Designing an antibody Fv against a bacterial DRTGG domain-containing protein

Target, whose residues carry no prefix: MKIKEIAELVEGEIVGAPCDDSYEVVKAFSSDLMSDVLRFSMDETVLITGLCNNQTMRTAEMADLRVVLIGRDKQPDEEMLELAEDSDITIIKSKYSIFKLSGILYDAGIKPLY

Starting Fv, with heavy (H:) and light (L:) chains each numbered sequentially: VH: QVQLQESGPGLVKPSETLSLTCTVSGGSSSIKYRISGWIRQPPGKGLEWIGSIWSDGDTYYNPSLKSRVTISVDTSKNQFSLKMNSMTAADTAVYYCARRVRYLERSGGTLRLRLSYYWGQGTLVTVSS VL: QSALTQPPSVSGAPGQRVAISCTGSSANSGDVVGVHWYQQLPRTAPKLLIYGNNRRASGVPDRFSGSQSGTSASLVITGLQPEDEADYFCQSLHAEDFAQVFGTGTKVTVL

In silico complex, binder last:
């Protein structure tokens, strides 16, 4: 699934690094615990989280994430957006809860990480 | 291809400050780096992380070394540096600079996220009177 | 910070399978996450083999594989070859400060 298609499904806005239509998301992982994010391989994975701070972007970079989906209508501040852009991390922000975001992507065929 | 080269003194007296520089060369505009750092290895022993610097200038240090370590970057020269105060014989080691680079690579019809972790060849620093 | 525990050495004949464990200590809260594996040939810098727990770095043969479960990680080498004789180090990440915690190292001997 393309990044822009995910954004459409979750009624989200794309911010941070520009997305490339050639990058595909196959899997998703929902967590607000950054040690769990580092526990798994995040290749072709979107992280679904309610965290919205600089630490989220640094963890995403170290976990080799390309796409982060932030729920609960959180707005990344300017510093967070700069970190995301510099790290080639695309952020999709959405009004929906983490459970609803997970459900939308699961129903659309995105696979769980486990 | 990205290459890293450490430079600095091979001998430091006890209590003095070690100053090392890493020069980064090669690569292309498609290589995006965020994290540069220093790792050391005492002769015949394992690896120890010293610290890392992110592209925004934010630094993270090994808690056991934090009080005497400073890492800095000079983007105009494509260099980053290590200063370590109050050197002792226990600090004798090979010092490596390293840089983590993540990039998107086309594989077939899709892009894949890849990681390269470039290391310098290392420089031996001996702390001796 | 305490190093991660690895066996000091493992050995195998050419063509065999060897496995290297990497285990967190109680001092590290037992977490072994963000795992990287490095090969260090004699008198050379370490080379990245595995990152993100199980992803091979570019140019690394598929006979090298990594896994992580709970408080431990494992590197497996199948089809062991003479050039695989080296020191191998695991490395985990601490989530809050991204501290890199290295393992004690394992010498692989090819018989």
């Amino acid at each position: 699934m393309k990044i822009k298609e995910i954004a459409e499904l979750v009624e989200g806005e794309i911010v941070g690094a520009p997305c490339d239509d050639s990058y595909e998301v196959v899997k998703a992982f929902s967590s607000d615990l950054m040690s769990d994010v580092l526990r798994f391989s995040m290749d072709e994975t979107v992280l679904i989280t309610g965290l919205c701070n600089n630490q989220t972007m640094r963890t995403a970079e170290m976990a080799d994430l390309r796409v982060v989906l932030i729920g609960r209508d959180k707005q990344p501040d300017e510093e967070m957006l700069e970190l995301a852009e510099d790290s080639d991390i695309t952020i999709i922000k959405s009004k929906y809860s983490i459970f609803k975001l997970s459900g939308i992507l699961y129903d659309a065929g995105i696979k769980p990480l486990y | 291809q990205v290459q890293l080269q450490e430079s600095g003194p091979g001998l430091v007296k006890p209590s003095e400050t070690l100053s090392l520089t890493c020069t980064v060369s090669g690569g292309s505009s498609s290589i995006k780096y965020r994290i540069s750092g220093w790792i050391r290895q005492p002769p015949g022993k394992g690896l120890e992380w010293i610290g890392s610097i992110w592209s925004d200038g934010d630094t993270y240090y090994n808690p056991s070394l934090k009080s005497r370590v400073t890492i800095s970057v000079d983007t105009s020269k494509n260099q980053f540096s290590l200063k370590m105060n109050s050197m002792t014989a226990a600090d004798t080691a090979v010092y490596y600079c390293a840089r983590r680079v993540r990039y998107l690579e086309r594989s077939g019809g899709t892009l894949r996220l890849r990681l390269s972790y470039y290391w310098g060849q290392g420089t031996l620093v001996t702390v001796s009177s | 910070q305490s190093a991660l525990t690895q066996p000091p050495s493992v050995s195998g004949a050419p063509g065999q399978r060897v496995a290297i464990s990497c285990t967190g200590s109680s001092a590290n809260s037992g977490d072994v996450v963000g795992v990287h594996w490095y090969q260090q040939l004699p008198r050379t810098a370490p080379k990245l083999l595995i990152y993100g727990n199980n992803r091979r770095a570019s140019g690394v043969p598929d006979r090298f594989s990594g896994s992580q479960s709970g408080t431990s990680a494992s590197l497996v080498i199948t089809g062991l070859q003479p050039e695989d004789e080296a020191d191998y180090f695991c490395q985990s990440l601490h989530a809050e400060d991204f501290a890199q915690v290295f393992g004690t190292g394992t010498k692989v001997t090819v018989l």

All structures and outcomes here are computational predictions for the binding interface, not measurements.

1. This variant combines H:p.Arg100Lys, H:p.Leu111Glu and L:p.Arg55Lys. In the starting design, our current lead, H:Arg100 rests against Met62, H:Leu111 lies on Asp20 and Ser22, and L:Arg55 forms a salt bridge with Asp43. The takeaway is that predicted binding deteriorates sharply. Both lysines find acidic partners, but H:Glu111 makes no lasting contact, perhaps repelled by Asp20. New salt bridges do not guarantee a better interface.

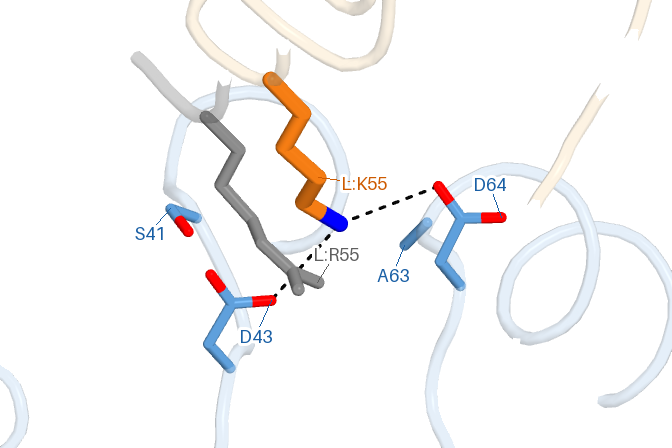
L:p.Arg55Lys beside Asp43 and Asp64, with the old side chain gray, the new one orange and target residues blue. These views use one predicted model apiece and draw its polar contacts as dashes; the text goes by what most predictions agree on, which may be fewer bonds.

2. Next come H:p.Arg34His, H:p.Leu104Gln and L:p.Arg55Asn. H:Arg34 pairs with Glu61 and hydrogen-bonds to Ser87, H:Leu104 lies against Tyr23 and Arg66, and L:Arg55 pairs with Asp43. Once these mutations are made, the binder is expected to grip far more loosely than the current lead. H:His34 loses contact, L:Asn55 only grazes Ser41, and H:Gln104 hydrogen-bonds to Asp88. Removing two positive charges from an acidic surface may contribute.

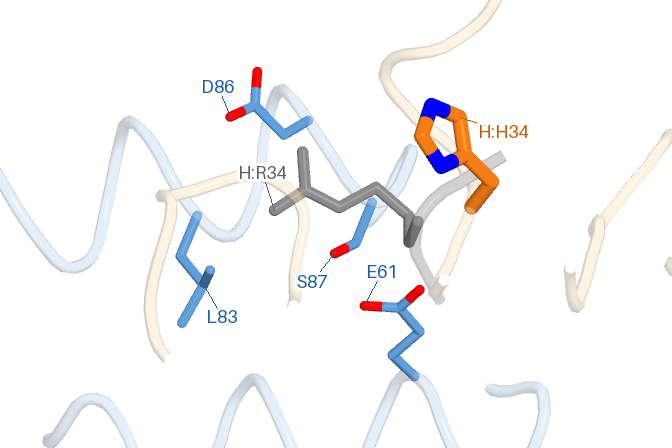
H:p.Arg34His near Glu61, Asp86 and Ser87.

3. L:p.Arg55Lys now stands alone, changing the CDR-L2 partner of Asp43. Relative to the current lead, it weakens the predicted association. The lysine pairs with Asp64 instead. Since the charge is preserved, arginine's reach and broad guanidinium group probably matter here.

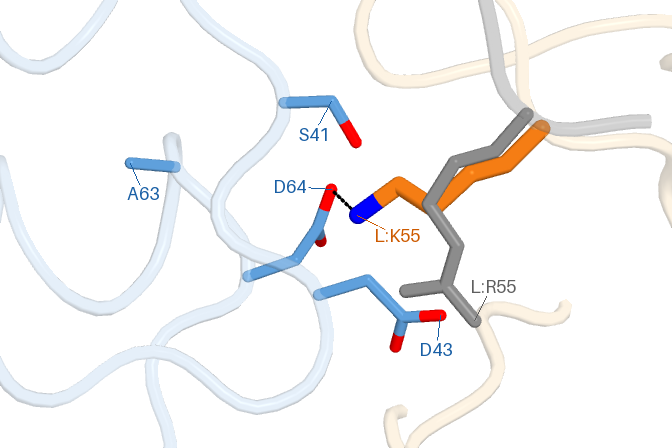
L:p.Arg55Lys with Ser41, Asp43 and Asp64.

4. H:p.Arg34Tyr, H:p.Arg112Thr and L:p.Arg55Leu replace the arginine that pairs with Glu61 and both that pair with Asp43. According to the model, binding decreases greatly. H:Tyr34 and H:Thr112 hold no stable contact, while L:Leu55 touches Asp43 without balancing its charge. Lost charge pairing is a plausible cause, though we cannot apportion it.

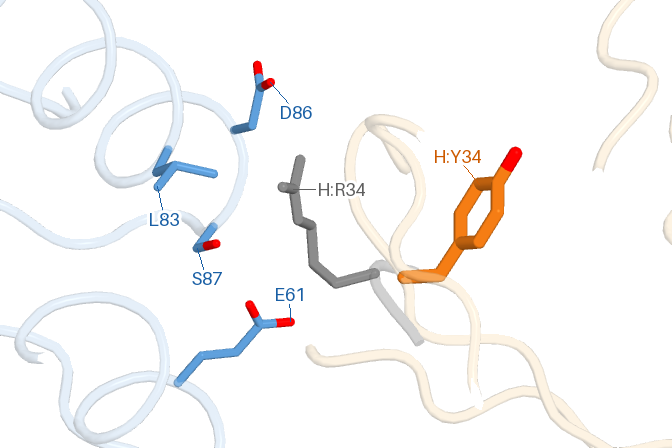
H:p.Arg34Tyr near Glu61, Leu83 and Ser87.

5. H:p.Arg100Asn alters the CDR-H3 residue resting on Met62. This variant's predicted affinity sinks far below the current lead's. Asparagine makes no persistent contact, and H:Arg102 loses its hydrogen bond to the Leu65 backbone. The long arginine may both cover the methionine and support the surrounding loop.

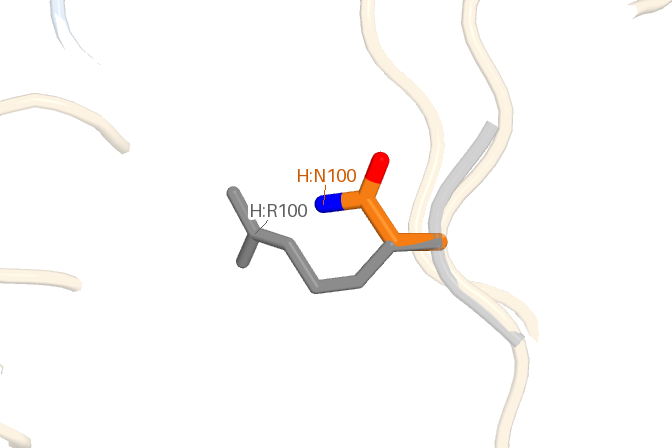
H:p.Arg100Asn, with the old binder superposed on the new pose and no target residue close enough to draw.

6. Consider H:p.Arg102Glu, L:p.Asn54Tyr and L:p.Phe98Tyr. H:Arg102 lies on Glu61 and hydrogen-bonds to the Leu65 and Ser87 backbones. L:Asn54 hydrogen-bonds to Ser41, and L:Phe98 covers Gln55, Arg58, Thr59 and Met62 on a target helix. For this variant, predicted affinity falls steeply. No reliable pose emerges, so new contacts are unknown. A glutamate facing backbone oxygens and Glu61 is a chemical suspect.

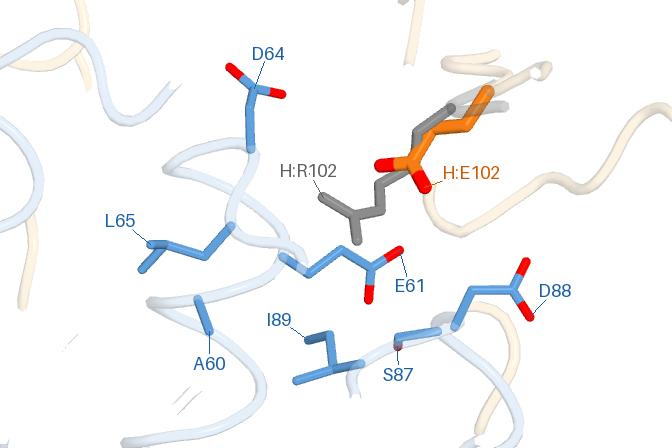
H:p.Arg102Glu overlaid on the earlier pose, near Glu61, Leu65 and Ser87.

7. H:p.Arg34Met and H:p.Arg102Leu replace two arginines flanking Glu61, while L:p.Gly52Ser changes a residue that grazes Ser41 and Asp64. The takeaway from the model is much poorer binding. The complex cannot be placed with confidence. Neither methionine nor leucine can donate the arginines' side-chain hydrogen bonds, which may be part of the cause.

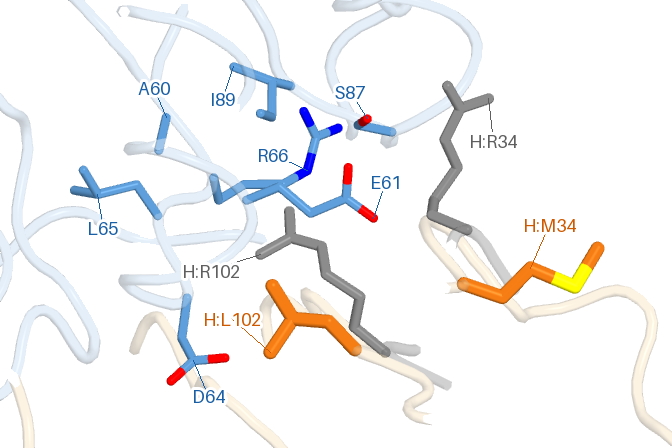
H:p.Arg102Leu and H:p.Arg34Met overlaid on the earlier pose, near Glu61, Leu65 and Ser87.

8. This variant carries H:p.Tyr60Phe, L:p.Asp31Tyr and L:p.Phe98Tyr. H:Tyr60 hydrogen-bonds to Arg58, L:Asp31 pairs with Arg39, and L:Phe98 sits beside Met62. With these mutations, the binder should grip more loosely than the current lead in the model. L:Tyr98 gains hydrogen bonds to Thr59 and the Gln55 backbone, but H:Phe60 hardly reaches Arg58, and L:Tyr31 touches Arg39 without a salt bridge. The losses may outweigh the gains.

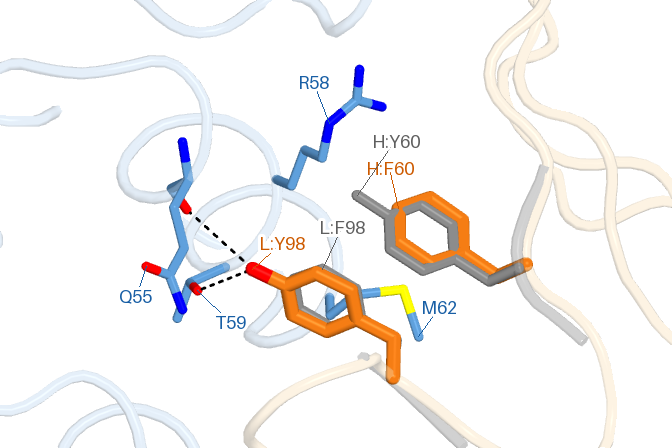
L:p.Phe98Tyr and H:p.Tyr60Phe with Gln55, Arg58, Thr59 and Met62.

9. L:p.Val33Ile enlarges a CDR-L1 residue lying against Leu38 and Arg39. Relative to the current lead, the predicted association is essentially unaltered. Isoleucine keeps both contacts and adds Ser35. This helical patch apparently accommodates an extra carbon without rewarding it.

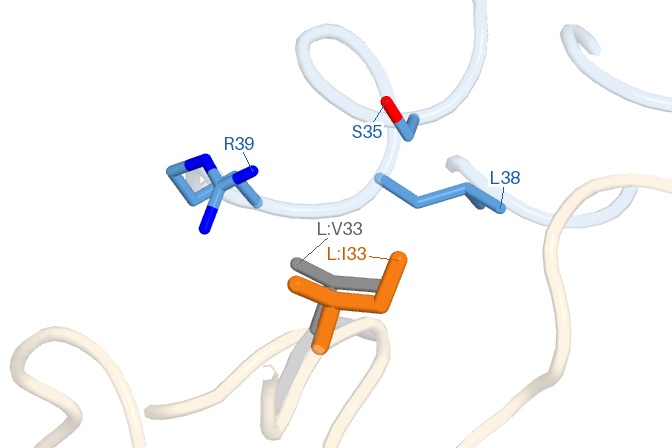
L:p.Val33Ile with Ser35, Leu38 and Arg39.

10. H:p.Arg100Lys, H:p.Leu104Phe and L:p.Val33Glu change the residues touching, respectively, Met62, the Tyr23 and Arg66 pair, and Leu38 with Arg39. According to the model, binding drops substantially. There is no trustworthy pose to inspect. Placing a charge against Leu38 could be costly, but H:Lys100 also appears in variant 1, and neither is tested alone.

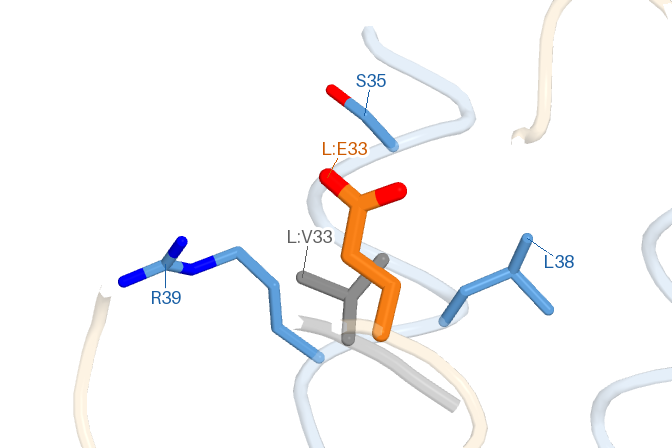
L:p.Val33Glu near Ser35, Leu38 and Arg39.

11. H:p.Ile31Arg changes a CDR-H1 residue with no stable target contact. Predicted affinity rises above the current lead's, and the mutation is carried forward. The arginine makes no stable contact either. Elsewhere, H:Tyr33 settles against Ser87 and Asp88, H:Arg100 pairs with Asp64, and H:Tyr60 leaves Arg58. The effect seems indirect, perhaps through loop position or longer-range attraction to the acidic surface.

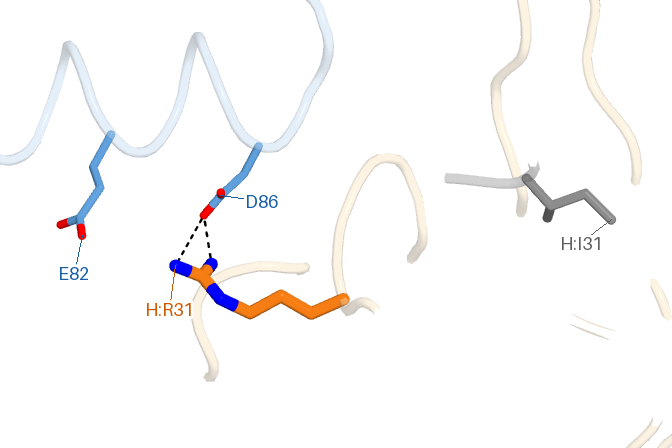
H:p.Ile31Arg near Glu82 and Asp86, with the old binder superposed on the new pose.

12. H:p.Arg112Lys changes the CDR-H3 partner of Asp43. For this variant, predicted affinity stays about level, and the current lead is retained. Lysine pairs with neighboring Glu44 instead. Unlike L:Arg55, this position seems able to use either positive side chain.

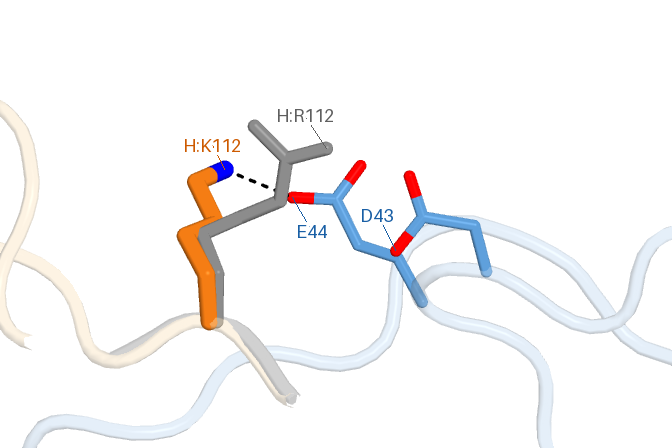
H:p.Arg112Lys with Asp43 and Glu44.

13. H:p.Arg102Tyr replaces a side chain that now hydrogen-bonds to the backbones of Glu61, Leu65 and Ser87. The takeaway is a severe decline in predicted binding. No dependable pose is found, as with glutamate and leucine here, but this time the mutation is isolated. Arginine's ability to donate to several carbonyl oxygens at once is probably what the site needs.

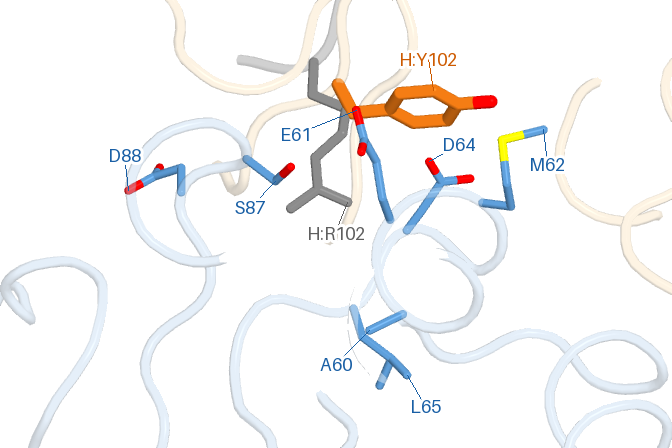
H:p.Arg102Tyr overlaid on the earlier pose, near Glu61, Leu65 and Ser87.

14. L:p.Asn28Ser alters a CDR-L1 residue that makes no lasting target contact. Once it is made, the binder is expected to grip about as tightly as the current lead, which stays in place. Serine also remains out of contact, so a modest polar exchange here probably matters little.

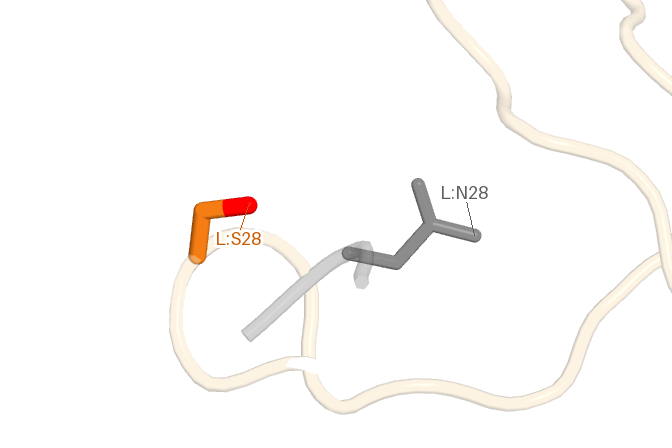
L:p.Asn28Ser, with the old binder superposed on the new pose and no target residue close enough to draw.

15. Now take H:p.Tyr33Gly, L:p.Gly34Asn and L:p.Ala95Val. H:Tyr33 lies along Asp86, Ser87 and Asp88, with a backbone hydrogen bond to Asp86. L:Gly34 bonds backbone to backbone with Leu38, and L:Ala95 touches Ser35. Together the mutations strengthen the predicted association, and all three enter the current lead. H:Gly33 keeps the backbone bond, L:Asn34 hydrogen-bonds to the Met62 backbone, and L:Val95 extends to Leu38. H:Ser55 also gains a hydrogen bond to Asp86. A closer fit is plausible, but no single mutation can be credited.

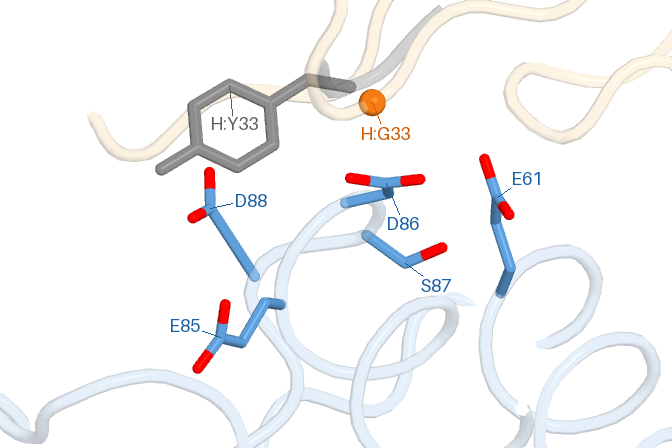
H:p.Tyr33Gly with Asp86, Ser87 and Asp88.

16. H:p.Asp58Phe replaces a CDR-H2 residue that forms a salt bridge with Arg58. According to the model, binding is largely unaffected, so the current lead stands. Phenylalanine still lies against Arg58, and H:Asp56 remains available to balance that charge. This particular salt bridge appears dispensable.

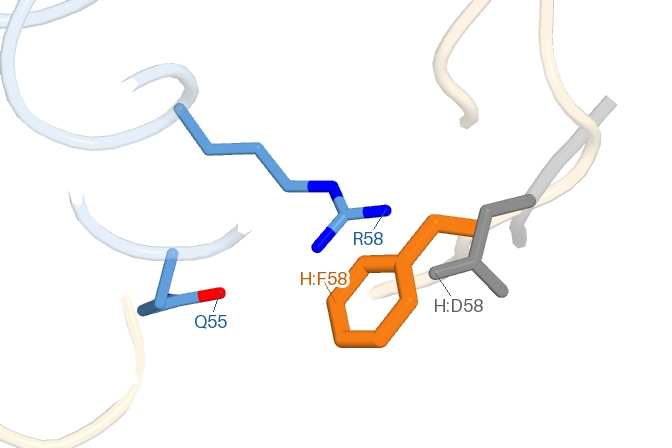
H:p.Asp58Phe with Gln55 and Arg58.

17. This variant joins H:p.Arg34Gly, H:p.Asp58Lys and H:p.Thr110Arg. By now H:Arg34 only brushes Glu61, H:Asp58 pairs with Arg58, and H:Thr110 skims Ser22 and Glu24. Predicted affinity climbs above the current lead's, and all three mutations are kept. H:Arg110 forms a salt bridge with Glu44, as does H:Arg112. H:Lys58 lies against Arg58 despite the like charge, and H:Gly34 remains marginal. Engaging Glu44 may explain the gain, while H:Arg34 probably has little left to lose in this context.

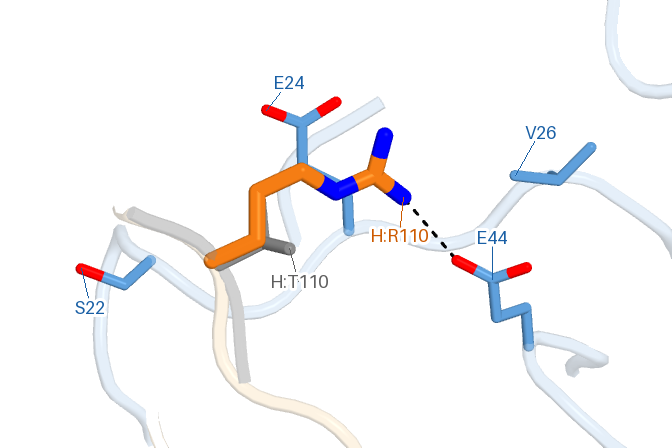
H:p.Thr110Arg with Ser22, Glu24 and Glu44.

Variant 17 is the best design overall, with a confidently modelled interface and predicted binding far better than the start. It accumulates the mutations of variants 11, 15 and 17.

Final sequence: VH: QVQLQESGPGLVKPSETLSLTCTVSGGSSSRKGGISGWIRQPPGKGLEWIGSIWSDGKTYYNPSLKSRVTISVDTSKNQFSLKMNSMTAADTAVYYCARRVRYLERSGGRLRLRLSYYWGQGTLVTVSS VL: QSALTQPPSVSGAPGQRVAISCTGSSANSGDVVNVHWYQQLPRTAPKLLIYGNNRRASGVPDRFSGSQSGTSASLVITGLQPEDEADYFCQSLHVEDFAQVFGTGTKVTVL

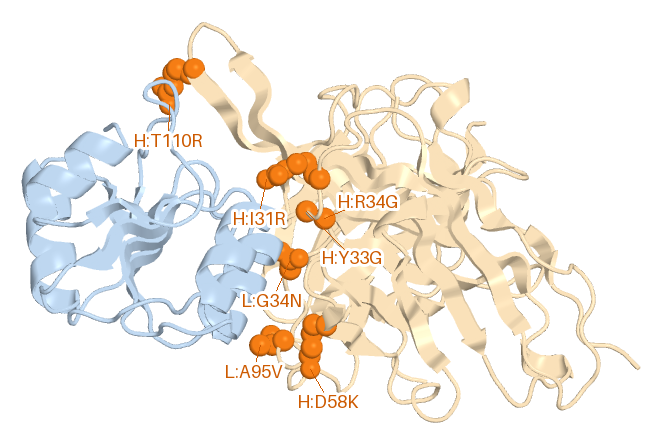
The final complex, with the target pale blue, the binder pale orange and side chains that differ from the start as orange spheres.

What does this target want? The predictions favor arginine at H:102 for the backbone oxygens of Glu61 and Leu65, at H:100 against Met62, and at L:55 for Asp43. They also favor positive side chains at H:110 and H:112, facing the acidic Asp43 and Glu44 loop, and arginine at H:31, which seems to act indirectly.

The best model covers Leu38 and Met62 with hydrophobic residues: H:Trp54, L:Leu93, L:Val95, L:Phe98, and valine at L:33, where isoleucine is also tolerated. H:Leu104 and H:Leu111 lie against Tyr23, while H:Asp56 and L:Asp31 balance Arg58 and Arg39. Glycines at H:33 and H:34 and asparagine at L:34 are supported only in combination, and H:58 accepts varied chemistry.

The predictions argue most clearly against replacing H:Arg102, shortening H:Arg100, or assuming that lysine can stand in for L:Arg55. More tentatively, they disfavor glutamate in place of the hydrophobic contacts at H:111 and L:33.